The starting design is a 94-residue minibinder, two helices and a loose tail, lying along the helices of the exodeoxyribonuclease 7 small subunit from Sutterella. All structures and binding outcomes described here come from computation, not measurement.

Target sequence: MTEAVQKPARPPEELSFEEALAELEALTSQMASGTVTLEESVKGYERGAKLLLRCRSELARAREAIERIRAENPGAAEGDSPF

Starting binder sequence: SEEEEEEEIEILLAIIDSLDEAIDKVLAVLEELFEEEEYEEALEYGFQLFVSALSTLVKRFKSAESTFRARKDSKKDAFSDVPSFFFSHLSSSN

The predicted pose of the binder on its target:
């Protein structure tokens, strides 16, 4: 038995940063159309919050990667041998 | 050019911090909206705040991606650990 998966958005925790941002844009366009019901707006806000948390998690990873680069090169000459 | 690399790193970190703060503001608006008793009016107002904050966020991401791509072309090895989402905006067809 196959369930009809009508583009049920995947859990935001599984989305790439690009996918999460694209869904946020789609949500804003849908909600800006003025045709959503109150219930649809509430669901949109709830999913929007989860998508934002996903984006935040990815930004944290990017920050950590960049800070490691800086930590390896901060006036790096103070290490053993300057390059 | 180690000083130039440090400047670029600081610019990227500042952009990331700014984006993170923008996300926090949108999340705070959403949390406040769910505590309001008059959902219809609060949701419509919060919708405008959410859309505006998200539009600003998307613009900042696109600007940051453009800046980061320009620097990565000259510093591929140094930035190899940066998550690839900054590079997904390469202007290849499709």
């Amino acid at each position: 038995m196959t369930e009809a998966v009508q583009k049920p958005a995947r859990p935001p925790e599984e989305l790439s940063f690009e996918e999460a941002l694209a869904e946020l844009e789609a949500l804003t366009s849908q909600m800006a159309s003025g045709t959503v019901t109150l219930e649809e707006s509430v669901k949109g806000y709830e999913r929007g919050a989860k998508l934002l948390l996903r984006c935040r998690s990815e930004l944290a990873r990017a920050r950590e990667a960049i800070e490691r680069i800086r930590a390896e090169n901060p006036g790096a000459a103070e290490g053993d041998s300057p390059f | 050019s180690e000083e130039e690399e440090e400047e670029e790193i600081e610019i990227l970190l500042a952009i990331i911090d700014s984006l993170d703060e923008a996300i926090d503001k949108v999340l705070a608006v959403l949390e406040e909206l769910f505590e309001e008793e008059e959902y219809e009016e609060a949701l419509e107002y919060g919708f405008q705040l959410f859309v505006s904050a998200l539009s600003t966020l998307v613009k900042r991401f696109k600007s940051a991606e453009s800046t980061f791509r320009a620097r990565k072309d000259s510093k591929k090895d140094a930035f190899s650990d940066v998550p690839s989402f900054f590079f997904s905006h390469l202007s290849s067809s499709n």

The binder's first helix runs along the target from Arg70 to Tyr45, mixing hydrophobic contacts with salt bridges to target Arg56 and Arg63. Its second helix runs from target Tyr45 past Met31 and Thr28 to Phe17. This design is the first incumbent, the best so far, against which a candidate is judged.

The first candidate carries D24L, L54A, F61K and D81E, and predicted affinity is essentially unchanged. Binder Leu24 trades a salt bridge with target Arg56 for packing, while binder Glu81 pairs with target Arg68. The binder's Ala54 still touches target Leu24 and Thr28, and its Lys61 keeps target Phe17 and Leu21 but not Leu59. Gains and losses may cancel, and the incumbent stays.

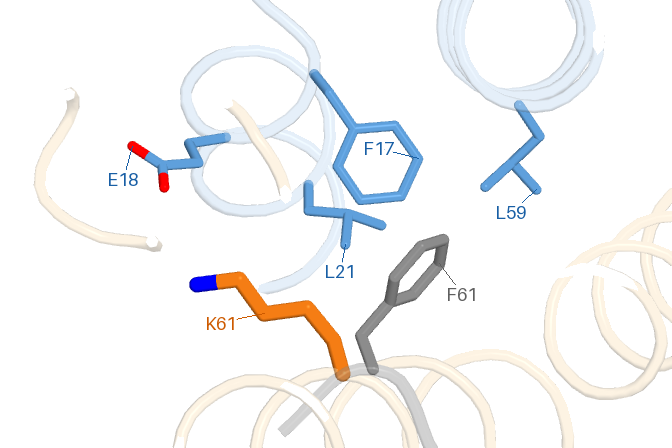
F61K beside target Phe17, Glu18, Leu21 and Leu59, with the old side chain gray, the new one orange and target residues blue. Each close-up shows one of several predicted models, with close polar atoms joined by dashes; a bond that most other predictions lack is treated as absent in the text.

With E2S, F47R and F61D, predicted affinity rises. Binder Arg47 still packs against target Met31 and now hydrogen-bonds to its backbone, as a phenylalanine side chain cannot. That bond may offset the reduced reach of binder Asp61, which retains only target Leu21, though no mutation is tested alone. This candidate becomes the incumbent.

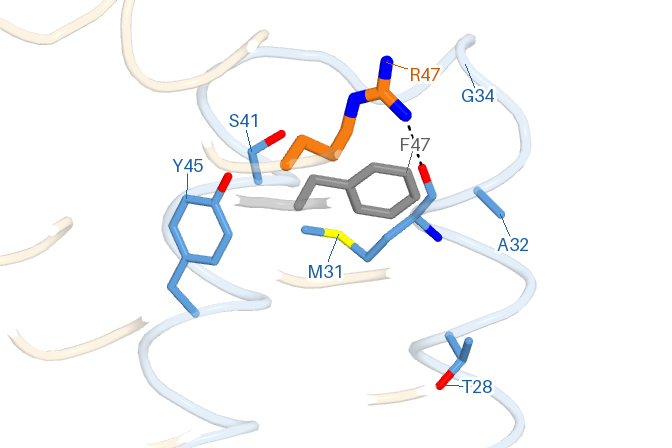
F47R near target Met31, Ala32 and Tyr45.

R47A, S55R and D81E bring a large predicted loss. Binder Ala47 gives up the hydrogen bonds to target Met31 and Tyr45, and the pose shifts. New salt bridges, from binder Arg55 to target Glu25 and binder Glu81 to target Arg68, apparently cannot compensate.

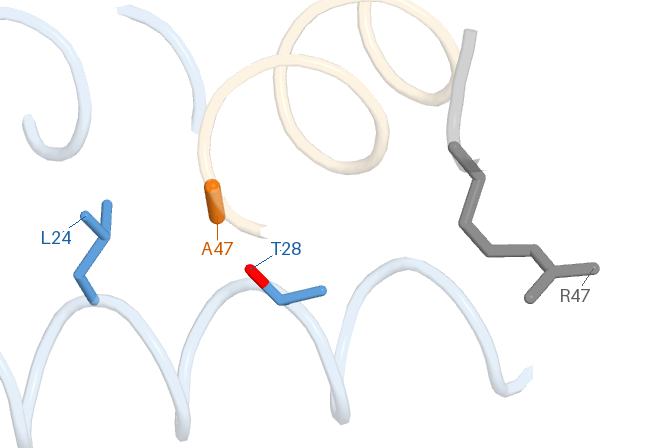
R47A by target Leu24 and Thr28, with the old binder laid onto the new pose.

Next come D17N, Y39K and L54E, and the modelled interaction gets much weaker. No reliable pose emerges. In the incumbent, binder Asp17 pairs with target Arg63, and binder Leu54 rests on target Leu24 and Thr28. Neutralizing the former and burying a charge at the latter could both be costly.

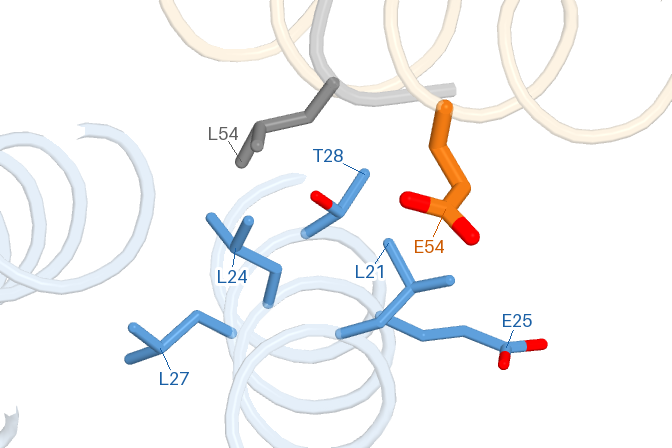
L54E among target Leu21, Leu24 and Thr28.

Predicted affinity also falls sharply with L12F, L54Y and L57Q. The model cannot place this binder with confidence. Aromatic rings may crowd the sites where the binder's Leu12 met target Ile66 and its Leu54 met target Leu24 and Thr28.

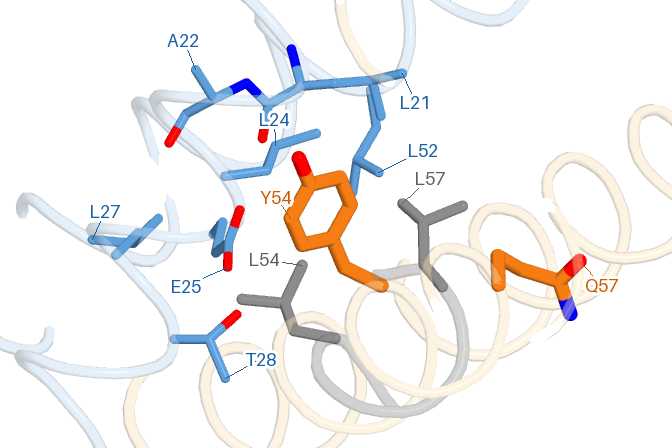
L54Y and L57Q near target Leu21, Leu24 and Thr28, with the variant laid onto the earlier design's pose.

The combination V26A, G46N and V58I yields a predicted gain. Binder Ala26 stays on target Leu52, binder Ile58 stays on target Glu25, and position 46 still only grazes target Tyr45. These unchanged contacts do not explain the result, but all three mutations enter the incumbent.

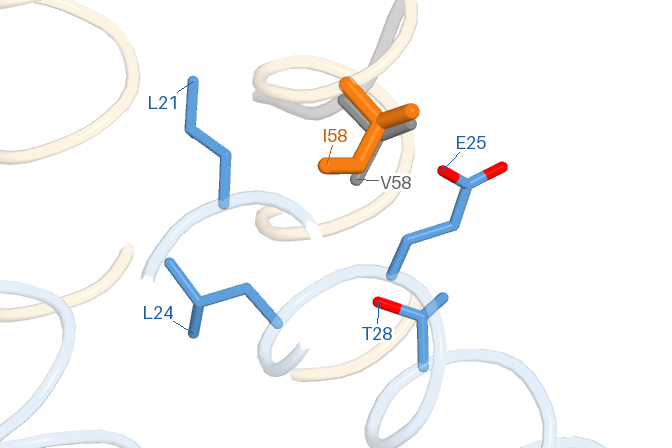
V58I beside target Leu21 and Glu25.

For I9V, D20A and L54N, predicted affinity is far lower. Binder Ala20 cannot form the aspartate's salt bridge to target Arg63, and polar binder Asn54 loses target Leu52. The pose shifts, moving binder residue 9 from target Ile66 and Arg70 to Leu59, and its neighbours Leu12 and Leu13 also leave Ile66.

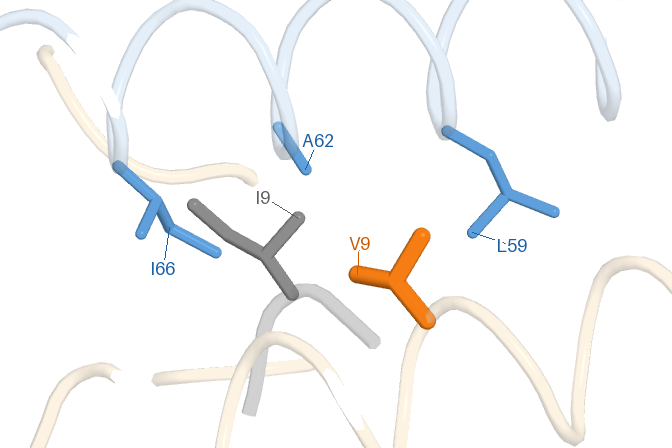
I9V near target Leu59, Ala62 and Ile66, with the old binder laid onto the new pose.

S2Q, L30D and K62H weaken the modelled interaction. Binder Asp30 puts a carboxylate against target Tyr45 and loses target Ala49, a poor match for a nonpolar patch. Binder His62 drops the lysine's salt bridge to target Glu25. A new hydrogen bond from binder Gln2 to the backbone of target Gly75 seems insufficient recompense.

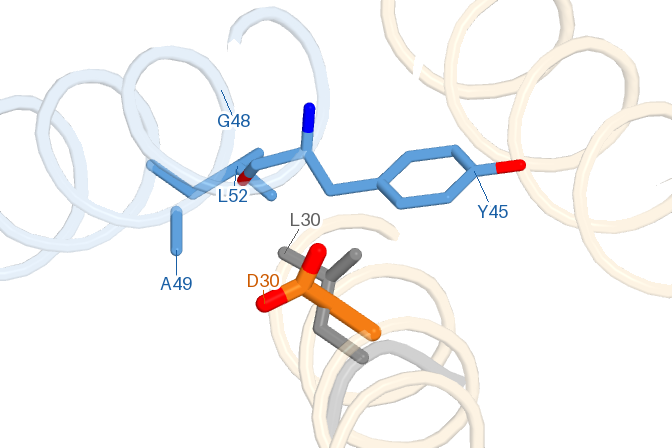
L30D against target Tyr45 and Ala49.

A candidate with L13R, D24N, I58K and P83E shows a steep predicted loss. It has no dependable pose, so any cause is conjecture. Binder Arg13 would replace a leucine on target Ile66 with a positive charge near target Arg63 and Arg70, while binder Asn24 would forfeit the ion pair with target Arg56.

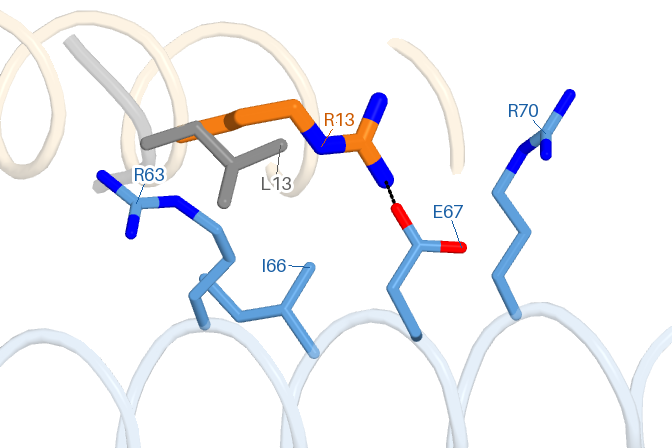
L13R among target Arg63, Ile66 and Arg70.

I16V, I23V and F85A leave predicted affinity about level. The binder's shorter Val16 and Val23 lose target Ala62 and Cys55, respectively, but keep their other partners. Binder Ala85 leaves target Phe17, and binder Phe86 steps in, which may cushion the change. The incumbent stands.

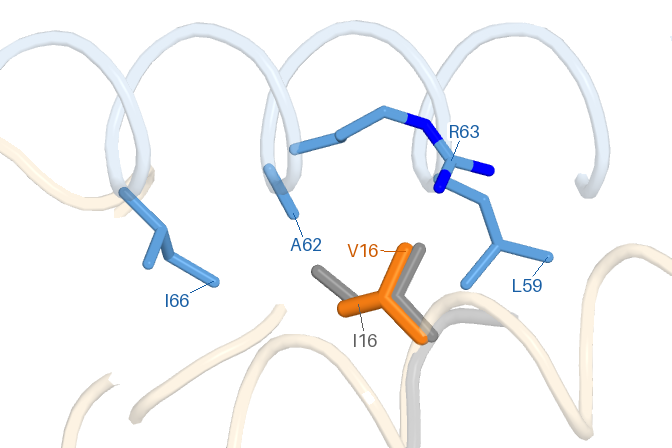
I16V beside target Leu59, Ala62 and Arg63.

With E10D, L33I, S55Q and D61Y, the modelled interaction gets stronger. Binder Tyr61 packs against target Phe17 and Leu21 and hydrogen-bonds to Glu18, suiting both the nonpolar patch and its acidic edge. Binder Asp10 gains a salt bridge to target Arg70, binder Gln55 settles on target Thr28, and binder Ile33 keeps target Tyr45. The credit cannot be divided, and all four are carried forward.

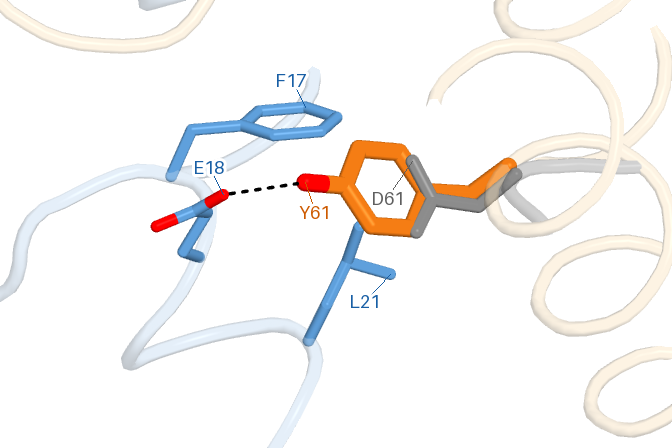
D61Y with target Phe17, Glu18 and Leu21.

S2F, E6L and F34S lower predicted affinity greatly. The binder's Phe2 and Leu6 gather around target Ile66 in a shifted pose, and its Ile9 and Asp10 lose target Arg70. Binder Ser34 abandons the ring's packing on target Tyr45 and Glu46. The new hydrophobic contacts appear to compete with established ones.

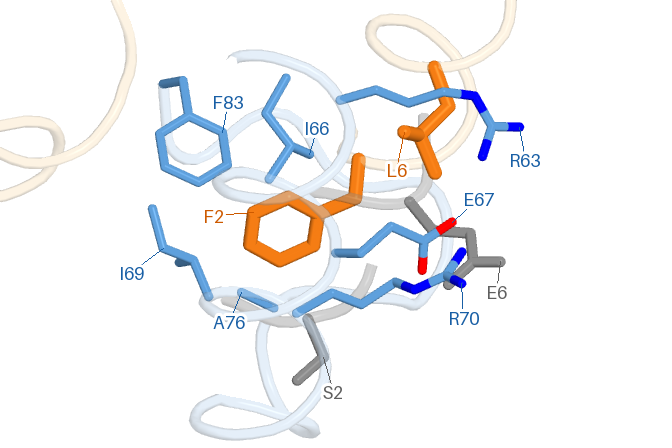
S2F and E6L near target Arg63, Ile66 and Arg70, with the old binder laid onto the new pose.

Under L27A, L30V and F50R, predicted affinity drops steeply. No convincing complex is found. The binder's original side chains together cover target Met31, Tyr45, Ala49, Leu52 and Leu53, so shrinking two and charging the third probably undermines this hydrophobic core.

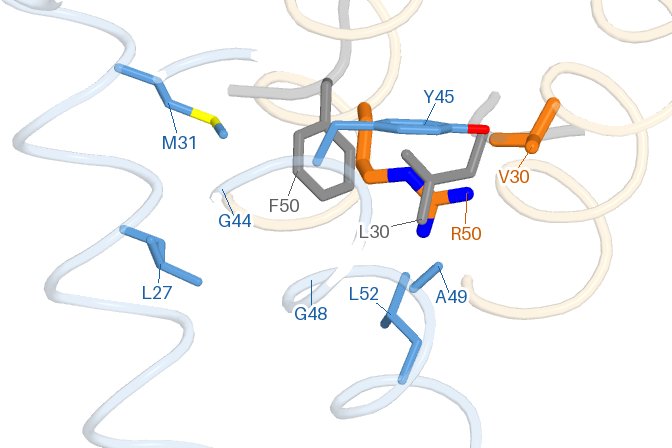
F50R and L30V near target Met31, Tyr45 and Leu52.

S2A, D17P, L19E and F86Y give a large predicted loss. Binder Pro17 removes a salt bridge to target Arg63 and may distort the helix; binder Asp20 loses that arginine too. The binder's Glu19 and Tyr86 both leave target Leu59, with the tyrosine moving to target Phe17.

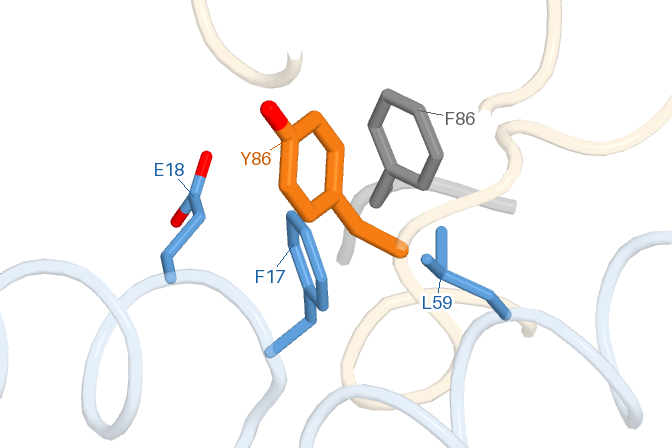
F86Y near target Phe17, Glu18 and Leu59.

When R47F, F50T and L54S are combined, the modelled interaction is much weaker. Binder Phe47 packs well but loses the hydrogen bonds to target Met31 and Tyr45. The binder's small, polar Thr50 and Ser54 both lose target Leu52. Since the starting design also has Phe47, this thinning of the core is a plausible contributor.

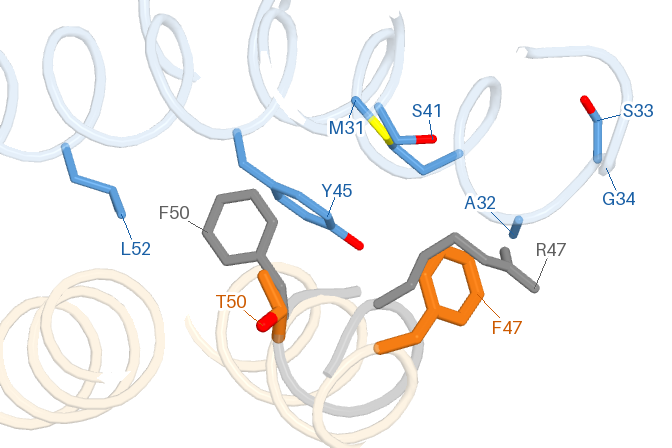
R47F and F50T around target Met31, Tyr45 and Leu52.

Predicted affinity is much lower with I23Y, D24F and F34V. Binder Tyr23 loses target Cys55, binder Phe24 cannot pair with target Arg56, and binder Val34 falls out of contact with target Tyr45 and Glu46. Earlier candidates tolerate losing the Cys55 contact or that salt bridge, so suspicion falls on the added bulk or the missing ring at 34.

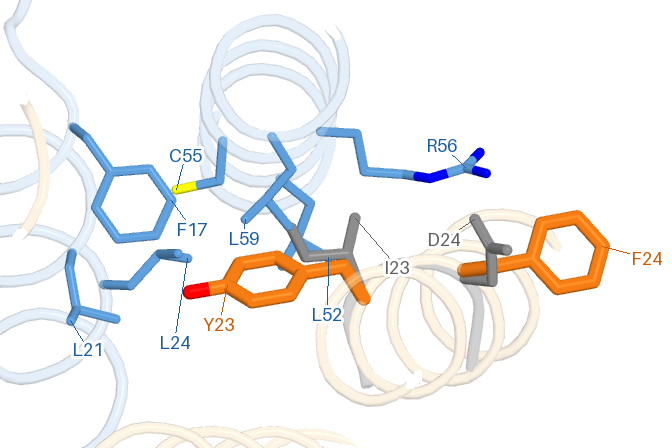
I23Y and D24F beside target Leu52, Cys55 and Arg56.

The best design is therefore the incumbent formed by E10D, L33I, S55Q and D61Y, which also retains E2S, V26A, G46N, F47R and V58I. Its predicted affinity is far higher than the starting design's, and its interface is modelled with confidence.

Final binder sequence: SSEEEEEEIDILLAIIDSLDEAIDKALAVLEEIFEEEEYEEALEYNRQLFVSALQTLIKRYKSAESTFRARKDSKKDAFSDVPSFFFSHLSSSN

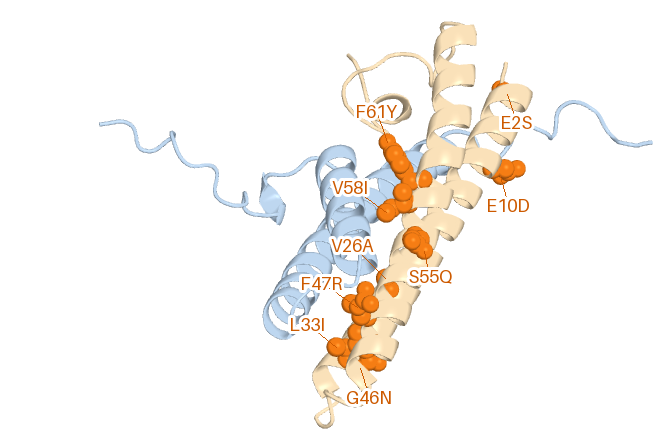
The final complex, with the target pale blue, the binder pale orange and side chains that differ from the start as orange spheres.

The predictions favor a continuous hydrophobic face, though grouped mutations leave each position's role an inference. Aliphatic binder residues at 9, 12, 13, 16, 19 and 23 cover the target from Ile66 to Leu52, and the binder's Leu27, Leu30, Phe34, Phe50 and Leu54 cover the region around target Tyr45, Leu52 and Leu24. Along the edge, binder aspartates at 10, 17, 20 and 24 meet target Arg70, Arg63 and Arg56, and binder Lys62 meets target Glu25. Arginine at binder position 47 and tyrosine at 61 combine packing with hydrogen bonding.

Modest trimming, to valine at 16 and 23 or alanine at 26 and 54, appears tolerable. The predictions disfavor charged or polar side chains in the hydrophobic face, especially at 30, 50 and 54, along with loss of the ring at 34, proline within the first helix, and added bulk that crowds the interface or draws the binder into another pose.